Designing a nanobody against a lipocalin-like protein

The target is a lipocalin-like domain-containing protein from an Alphaproteobacteria bacterium: MGIKLEELDGRYEIRSETSDGGPYRINGDGVTEVKDGRTYRKDQNGFIWESRFSISGKDKIMLESTLDPSLADEDFFIKDNKNNLTREKVTYKGELIVREERGRLVLRGEIKHGIVTTRITMTRINA

The starting nanobody is: QVKLEESGGGSVQTGGSLRLTCAASGRNVSKYALGWFRQAPGKEREFVSGITNRGIPIGYADSVKGRFTISRDNAKNTVDLQMNSLKPEDTAIYYCAALEEETPHLFIGYKVYWGQGTQVTVSS

This is the structural model for those sequences.
């Protein structure tokens, strides 16, 4: 019995931590809305994050996140998947494992950005 | 505030070598990644190479890979770019850059602080 895309809808707490090869550092916690397998966020620096989920297996989903710096200050750069710095938008990909923990849907996995690894846990608040 | 002072630019012939040096100073400069960007006439500024405060290269642009080497001396707060096998296409203003991690996107997003630039001209 595989998960269907619309079953991902809801409000999620996001916890993440990131490493460049050294110790992991906590990025901070957040809340986001998933609707029709999509999220949208504009951060404090003007970066636009758009994410899209797709079903990739029975208990697996693919997360594609596009980071667009076009509205940020021109001195802001982002790392692409070849470990270069760019002002062009970049799509990052990661596979998340879907589990039910204590009656809540939990999405857990990693995204790679060149030598950078971000571990992500998304826990649905509303079922 | 970070200050960046480039040196070592100049003119060389194709196949030649140059070594650029950038002296970084200012508050918490030892915690910044450092790097080099370049801007050729009529083109946008592009990333060349960067190096973390732990001395790990961030990367090299494909067009310079195998020819340029970045290195860093934390005791002197300098970053060097050794440029070998230079080509006319390497002609540009080279900018030293300090790379400040932006929160909350650690190691992905950077605010860049620029030096004044040093001209490199490679003739055929």
């Amino acid at each position: 019995m595989g998960i269907k895309l619309e079953e991902l809808d809801g409000r999620y707490e996001i916890r993440s931590e990131t490493s460049d090869g050294g110790p992991y550092r906590i990025n901070g916690d957040g809340v986001t809305e998933v609707k029709d397998g999509r999220t949208y966020r504009k951060d404090q620096n003007g970066f636009i994050w758009e994410s899209r989920f797709s079903i990739s297996g029975k208990d697996k989903i693919m997360l594609e996140s596009t980071l667009d710096p076009s509205l940020a200050d021109e001195d802001f750069f982002i790392k692409d998947n070849k470990n270069n710095l760019t002002r062009e938008k970049v799509t990052y990909k990661g596979e998340l494992i879907v589990r039910e923990e204590r009656g809540r849907l939990v999405l857990r996995g990693e995204i790679k950005h060149g030598i950078v690894t971000t571990r992500i846990t998304m826990t649905r608040i509303n079922a | 505030q970070v200050k960046l002072e480039e040196s070592g630019g100049g003119s060389v012939q194709t196949g030649g070598s140059l070594r650029l040096t950038c002296a970084a100073s200012g508050r918490n400069v030892s915690k910044y990644a450092l790097g080099w960007f370049r801007q050729a006439p009529g083109k946008e500024r592009e990333f060349v190479s960067g190096i973390t405060n732990r001395g790990i290269p961030i990367g090299y642009a494909d067009s310079v890979k195998g020819r340029f080497t970045i290195s860093r001396d934390n005791a002197k707060n300098t970053v060097d770019l050794q440029m070998n096998s230079l080509k006319p296409e390497d002609t540009a203003i080279y900018y030293c850059a300090a790379l400040e991690e932006e929160t909350p996107h650690l190691f992905i997003g950077y605010k860049v602080y620029w030096g004044q630039g040093t001209q490199v001209t490679v003739s055929s």

Residues are numbered sequentially along each chain, without an antibody numbering scheme. All structures and effects here come from a prediction model, and real binding may differ.

The target site combines hydrophobic strand residues, including Phe47, Trp49, Phe77 and Leu85, with charged loop residues such as Asp20 and Arg25. The binder's CDR3 makes most of the contacts, pairing its backbone with target Asp75, Phe77 and Lys79. Each variant is compared with the template, the best design so far.

Q: What does F107N/K111Y do in CDR3?

A: It is predicted to destabilize the complex greatly. In the template, binder Phe107 rests against target Thr18, Asp20 and Val116, and binder Lys111 against target Phe76. The variant has no reliable pose, so the cause is unclear.

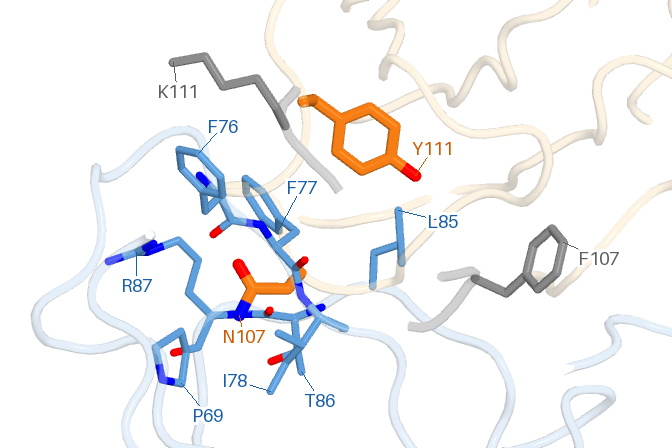
F107N/K111Y overlaid on the template's pose near target Phe76 and Phe77, with old side chains gray, new ones orange and target residues blue. Dashes in these pictures mark polar contacts in a single prediction; the text counts only contacts that most of the models share.

Q: How does P104E/I108L, also in CDR3, fare?

A: Little change is expected, and the template stays. Replacing a loosely touching proline, binder Glu104 forms a salt bridge with target Arg41 but sits near the like-charged Asp43, and the two effects may cancel. Binder Leu108 keeps its backbone bond to target Lys79 and its packing on His113, and adds Val116.

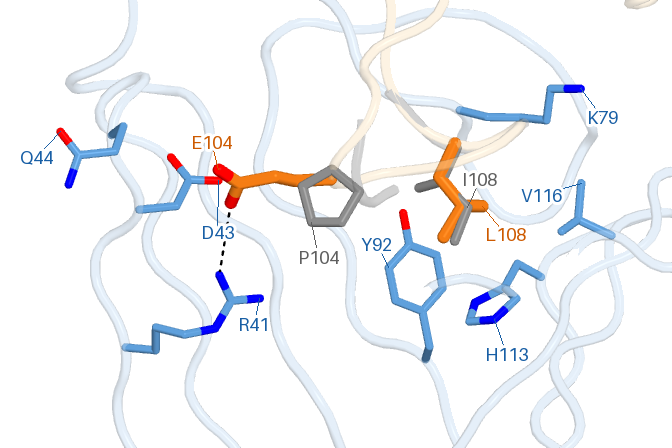
P104E/I108L with target Arg41, Asp43, His113 and Val116.

Q: And the CDR3 pair L99V/I108Q?

A: This is expected to hurt badly. The shorter binder Val99 hardly reaches target Leu85, while polar Gln108 loses the hold on target Lys79 and His113, and the pose shifts. Weaker hydrophobic packing is a likely cause.

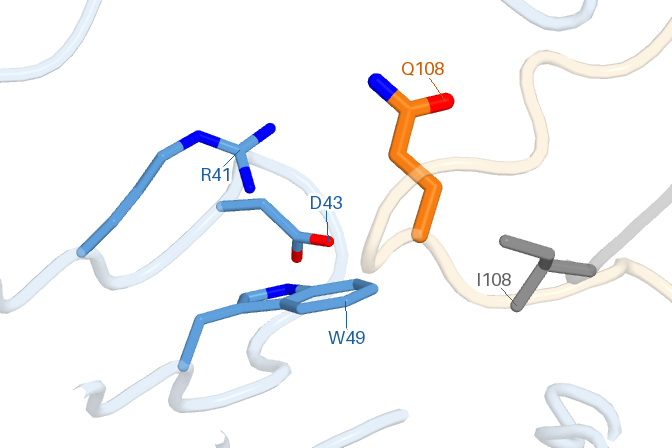
I108Q near target Arg41, Asp43 and Trp49, with the old binder overlaid on the new pose.

Q: What happens when CDR2's T52N joins F107L/I108L?

A: Predicted stability is about the same, so the template stands. Binder Asn52 turns a faint contact with target Asp20 into a hydrogen bond, Leu107 keeps the phenylalanine's contacts except target Arg25, and Leu108 again reaches target Val116. An aromatic ring seems dispensable at binder position 107.

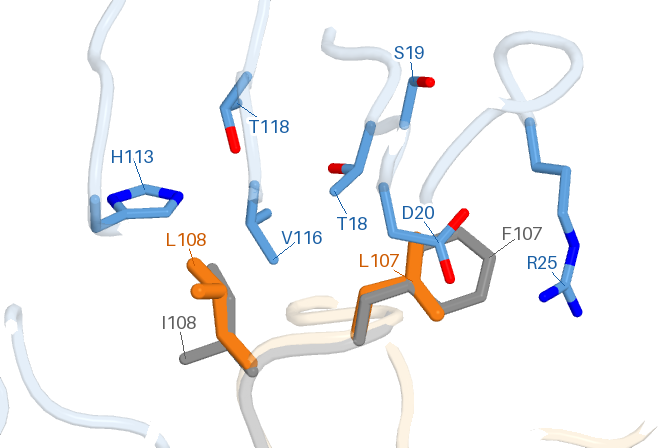
F107L/I108L with target Thr18, Asp20, Arg25 and Val116.

Q: What about P104T/H105K/F107E in CDR3?

A: A large destabilization is predicted. Binder His105 hydrogen-bonds to target Asp43 and Trp49 and packs on Phe47 and Trp49; lysine trades all this for a bond to the Asp29 backbone. Binder Thr104 moves against target Phe47, and Glu107 leaves the Thr18 patch for Trp49. Charges may suit this aromatic area poorly.

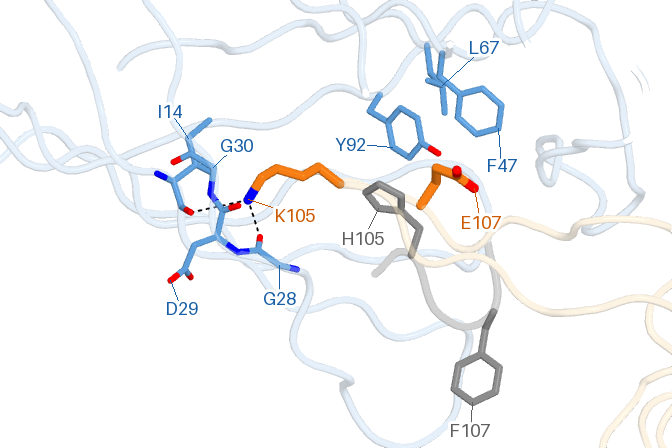
H105K/F107E near target Asp29, Phe47 and Tyr92, with the old binder overlaid on the new pose.

Q: What follows from G59K in CDR2 with P104F in CDR3?

A: The pair is expected to hurt severely. Binder Gly59 only brushes target Asn83, and binder Pro104 grazes target Asn27 and Gln44. The larger replacements might not fit, but there is no dependable pose to confirm it.

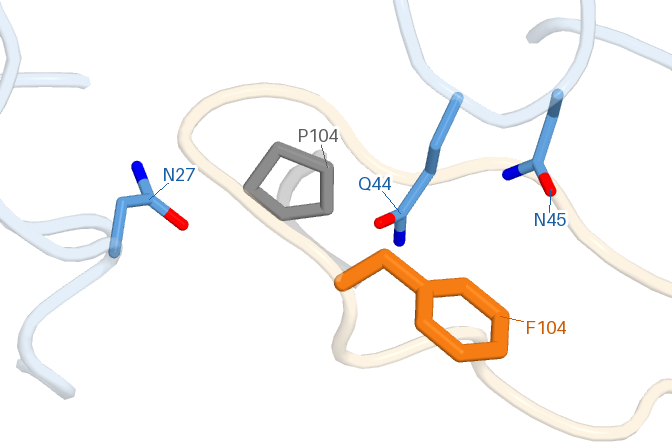
P104F overlaid on the template's pose beside target Asn27, Gln44 and Asn45.

Q: How does CDR2's P57L work with CDR3's G109P?

A: They are predicted to destabilize the complex sharply. Binder position 57 makes no lasting contact either way. Binder Pro109 presses on target Phe47 and Phe76, where glycine made only faint contact with Phe47, but the pose moves and binder Glu101 loses its salt bridge to target Arg25. Proline may distort the backbone-paired stretch.

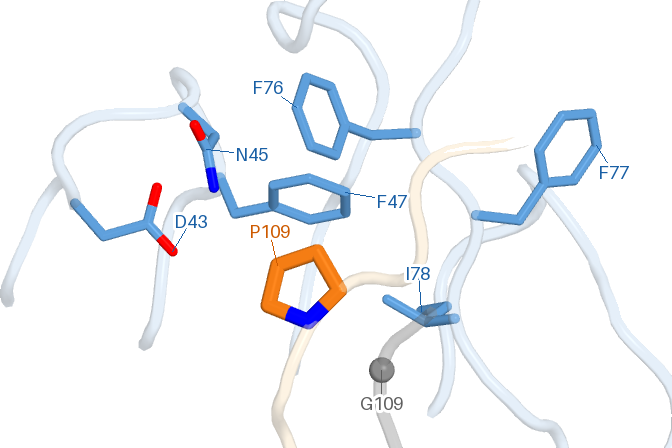
G109P with target Phe47, Phe76 and Phe77.

Q: What is the effect of I108E/Y110F in CDR3?

A: The model expects it to hurt greatly. Binder Glu108 loses steady contact with the target, and the pose shifts. Binder Phe110 keeps its backbone bond to target Phe77 but packs on Lys79 instead of Leu85. As with glutamine, polarity at binder position 108 is the likely problem.

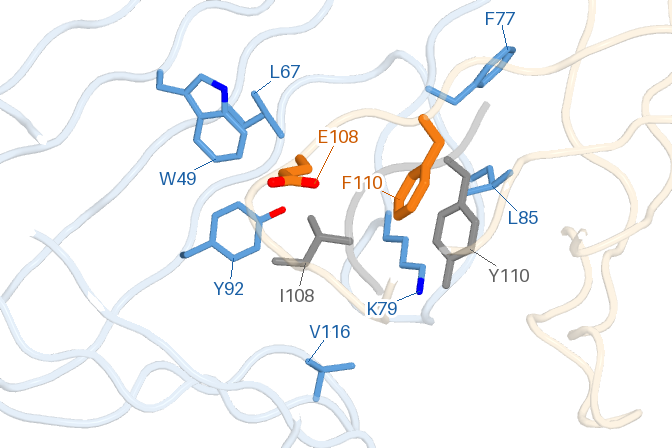
I108E/Y110F with target Phe77, Lys79 and Leu85.

Q: How does T103D/H105P in CDR3 compare?

A: It is predicted to stabilize the complex and becomes the template. Binder Asp103, like the threonine, touches the target only lightly. Binder Pro105 gives up the histidine's hydrogen bonds but still packs on target Trp49. The contacts don't explain the gain, though proline may stiffen the loop usefully.

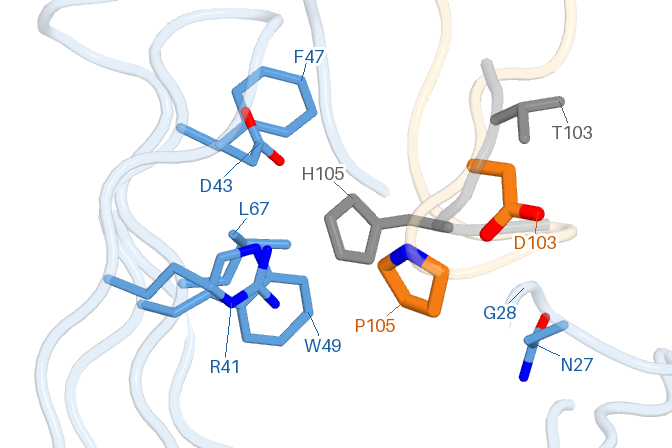
T103D/H105P with target Asn27, Asp43 and Trp49.

Q: What does G59E/G109P do to this template?

A: It is expected to hurt heavily. The two binder glycines lie lightly against the target, Gly59 at Asn83 and Asn84, and Gly109 at Phe47, Phe77 and Ile78. No trustworthy pose emerges, so neither mutation can be singled out.

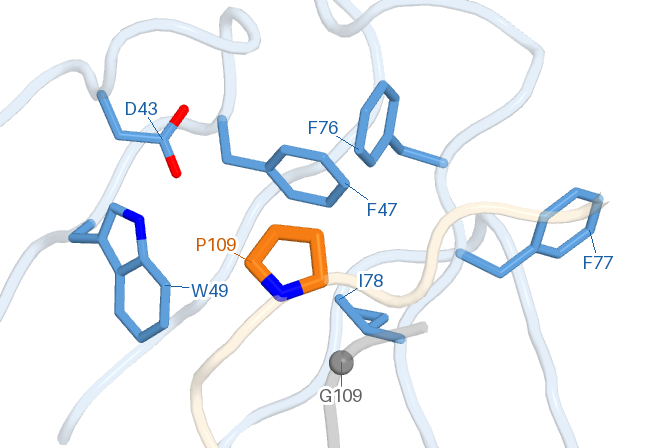
G109P near target Phe47, Phe77 and Ile78.

Q: And I56L/G59K/L106P, across CDR2 and CDR3?

A: Strong destabilization is predicted. In the template, binder Ile56 skims target Asp20 and binder Leu106 leans on target Arg25. The variant's pose is uncertain, as with each long, charged replacement of binder Gly59, hinting that this position needs to stay small.

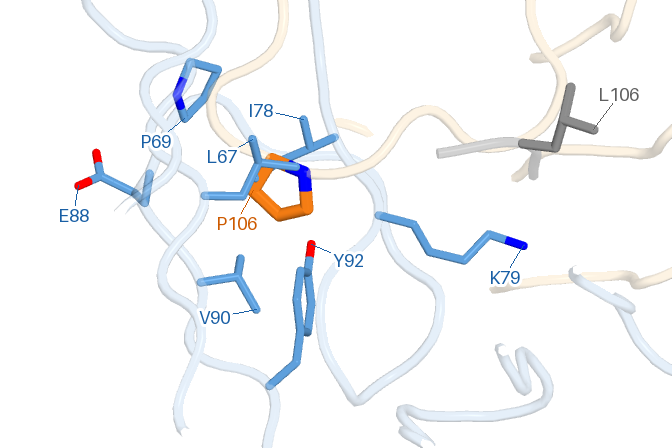
L106P overlaid on the template's pose near target Leu67, Ile78 and Tyr92.

Q: What comes of F107G/G109T in CDR3?

A: This pair is expected to help and is carried forward. Binder Gly107 sheds most of the phenylalanine's packing and its backbone bond to target Lys79, while binder Thr109 settles against target Phe47. Perhaps glycine lets the loop relax as threonine, which favors strands, supports the paired backbone.

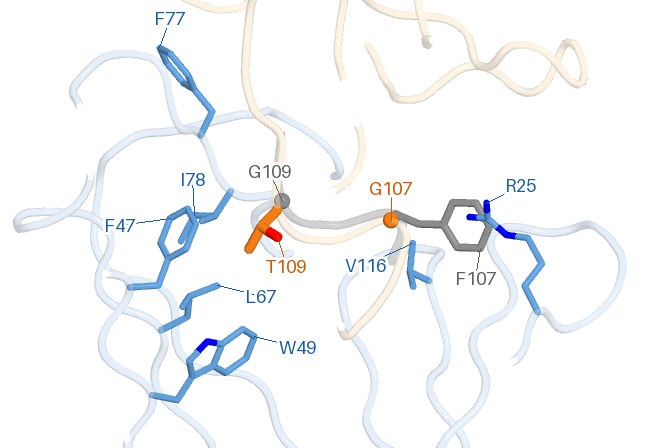
F107G/G109T with target Arg25, Phe47 and Val116.

Q: What about CDR2's I56A with CDR3's E101Y/P105S?

A: These are predicted to destabilize the complex considerably. Binder Ala56 loses the packing on target Asp20, Tyr101 cannot keep the salt bridge to target Arg25, and Ser105 leaves target Trp49. Any of these losses could contribute.

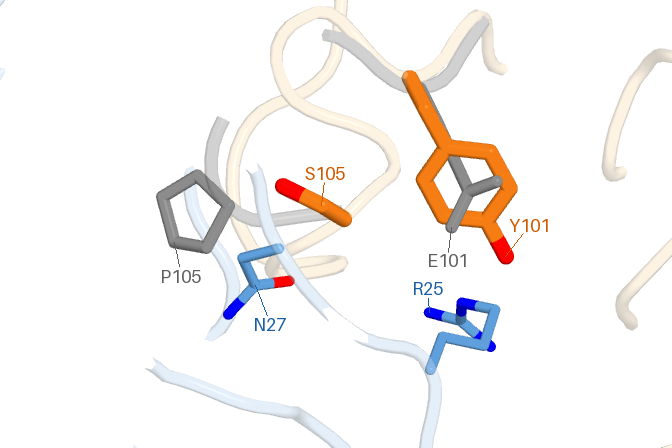
E101Y/P105S near target Arg25 and Asn27, with the old binder overlaid on the new pose.

Q: How does CDR2's I58M fare alongside P104D/I108V?

A: The variant is predicted to stabilize the complex and replaces the template. Binder position 58 stays peripheral. Where proline packed on target Asn27, binder Asp104 makes a backbone hydrogen bond to it and packs on Trp49. Binder Val108 loses target Val116 but keeps Lys79, Tyr92 and His113. Binder Pro105 gains a backbone bond to target Ser16, and Leu106 reaches Trp49, suggesting a better-seated loop.

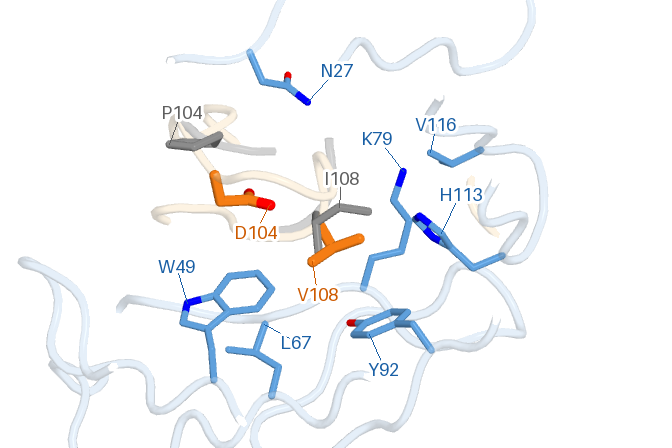
P104D/I108V with target Asn27, Trp49, Tyr92 and His113.

Q: What does D104S/K111N do in CDR3?

A: It is expected to hurt and is not kept. Binder Ser104 only grazes target Asn27 and Trp49, and neighboring Pro105 loses its bond to target Ser16. Binder Asn111 packs on target Phe76 as lysine did, so position 104 is the likelier cause.

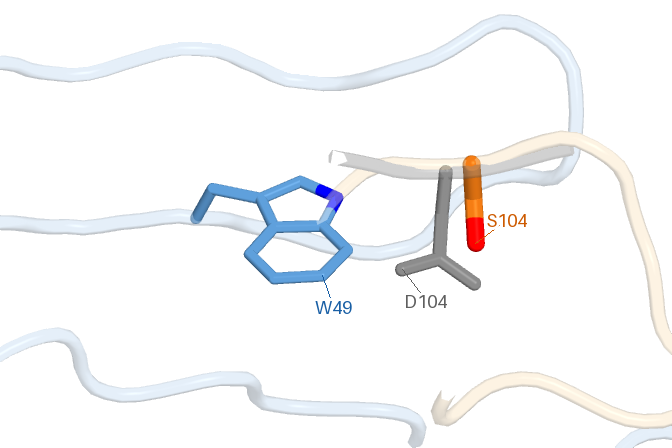
D104S beside target Trp49.

The best design carries I58M/T103D/P104D/H105P/F107G/I108V/G109T and is predicted to form a far more stable complex than the start, with a confidently modelled interface: QVKLEESGGGSVQTGGSLRLTCAASGRNVSKYALGWFRQAPGKEREFVSGITNRGIPMGYADSVKGRFTISRDNAKNTVDLQMNSLKPEDTAIYYCAALEEEDDPLGVTYKVYWGQGTQVTVSS

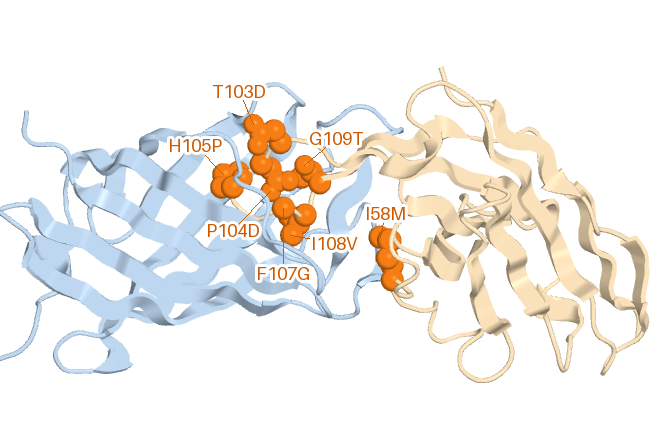
The final complex, with the target pale blue, the binder pale orange and mutated side chains as orange spheres.

The predictions favor a CDR3 whose positions 108, 110 and 112 pair their backbone with target Lys79, Phe77 and Asp75. Binder Phe37, Phe47, Leu99 and Trp114 supply hydrophobic cover for target Phe77 and Leu85, while binder Arg54 and Glu101 complement the charges of target Asp20 and Arg25.

Within the loop, the model prefers an aliphatic side chain at 108 against target Tyr92 and His113, and Asp104, Pro105 and Leu106 around target Trp49. Binder position 107 can be glycine, with threonine at 109 against target Phe47. It disfavors variants with polar residues at 107 or 108, proline at 109, or long charged residues at 59. Because mutations always came in groups, each of these preferences is an inference.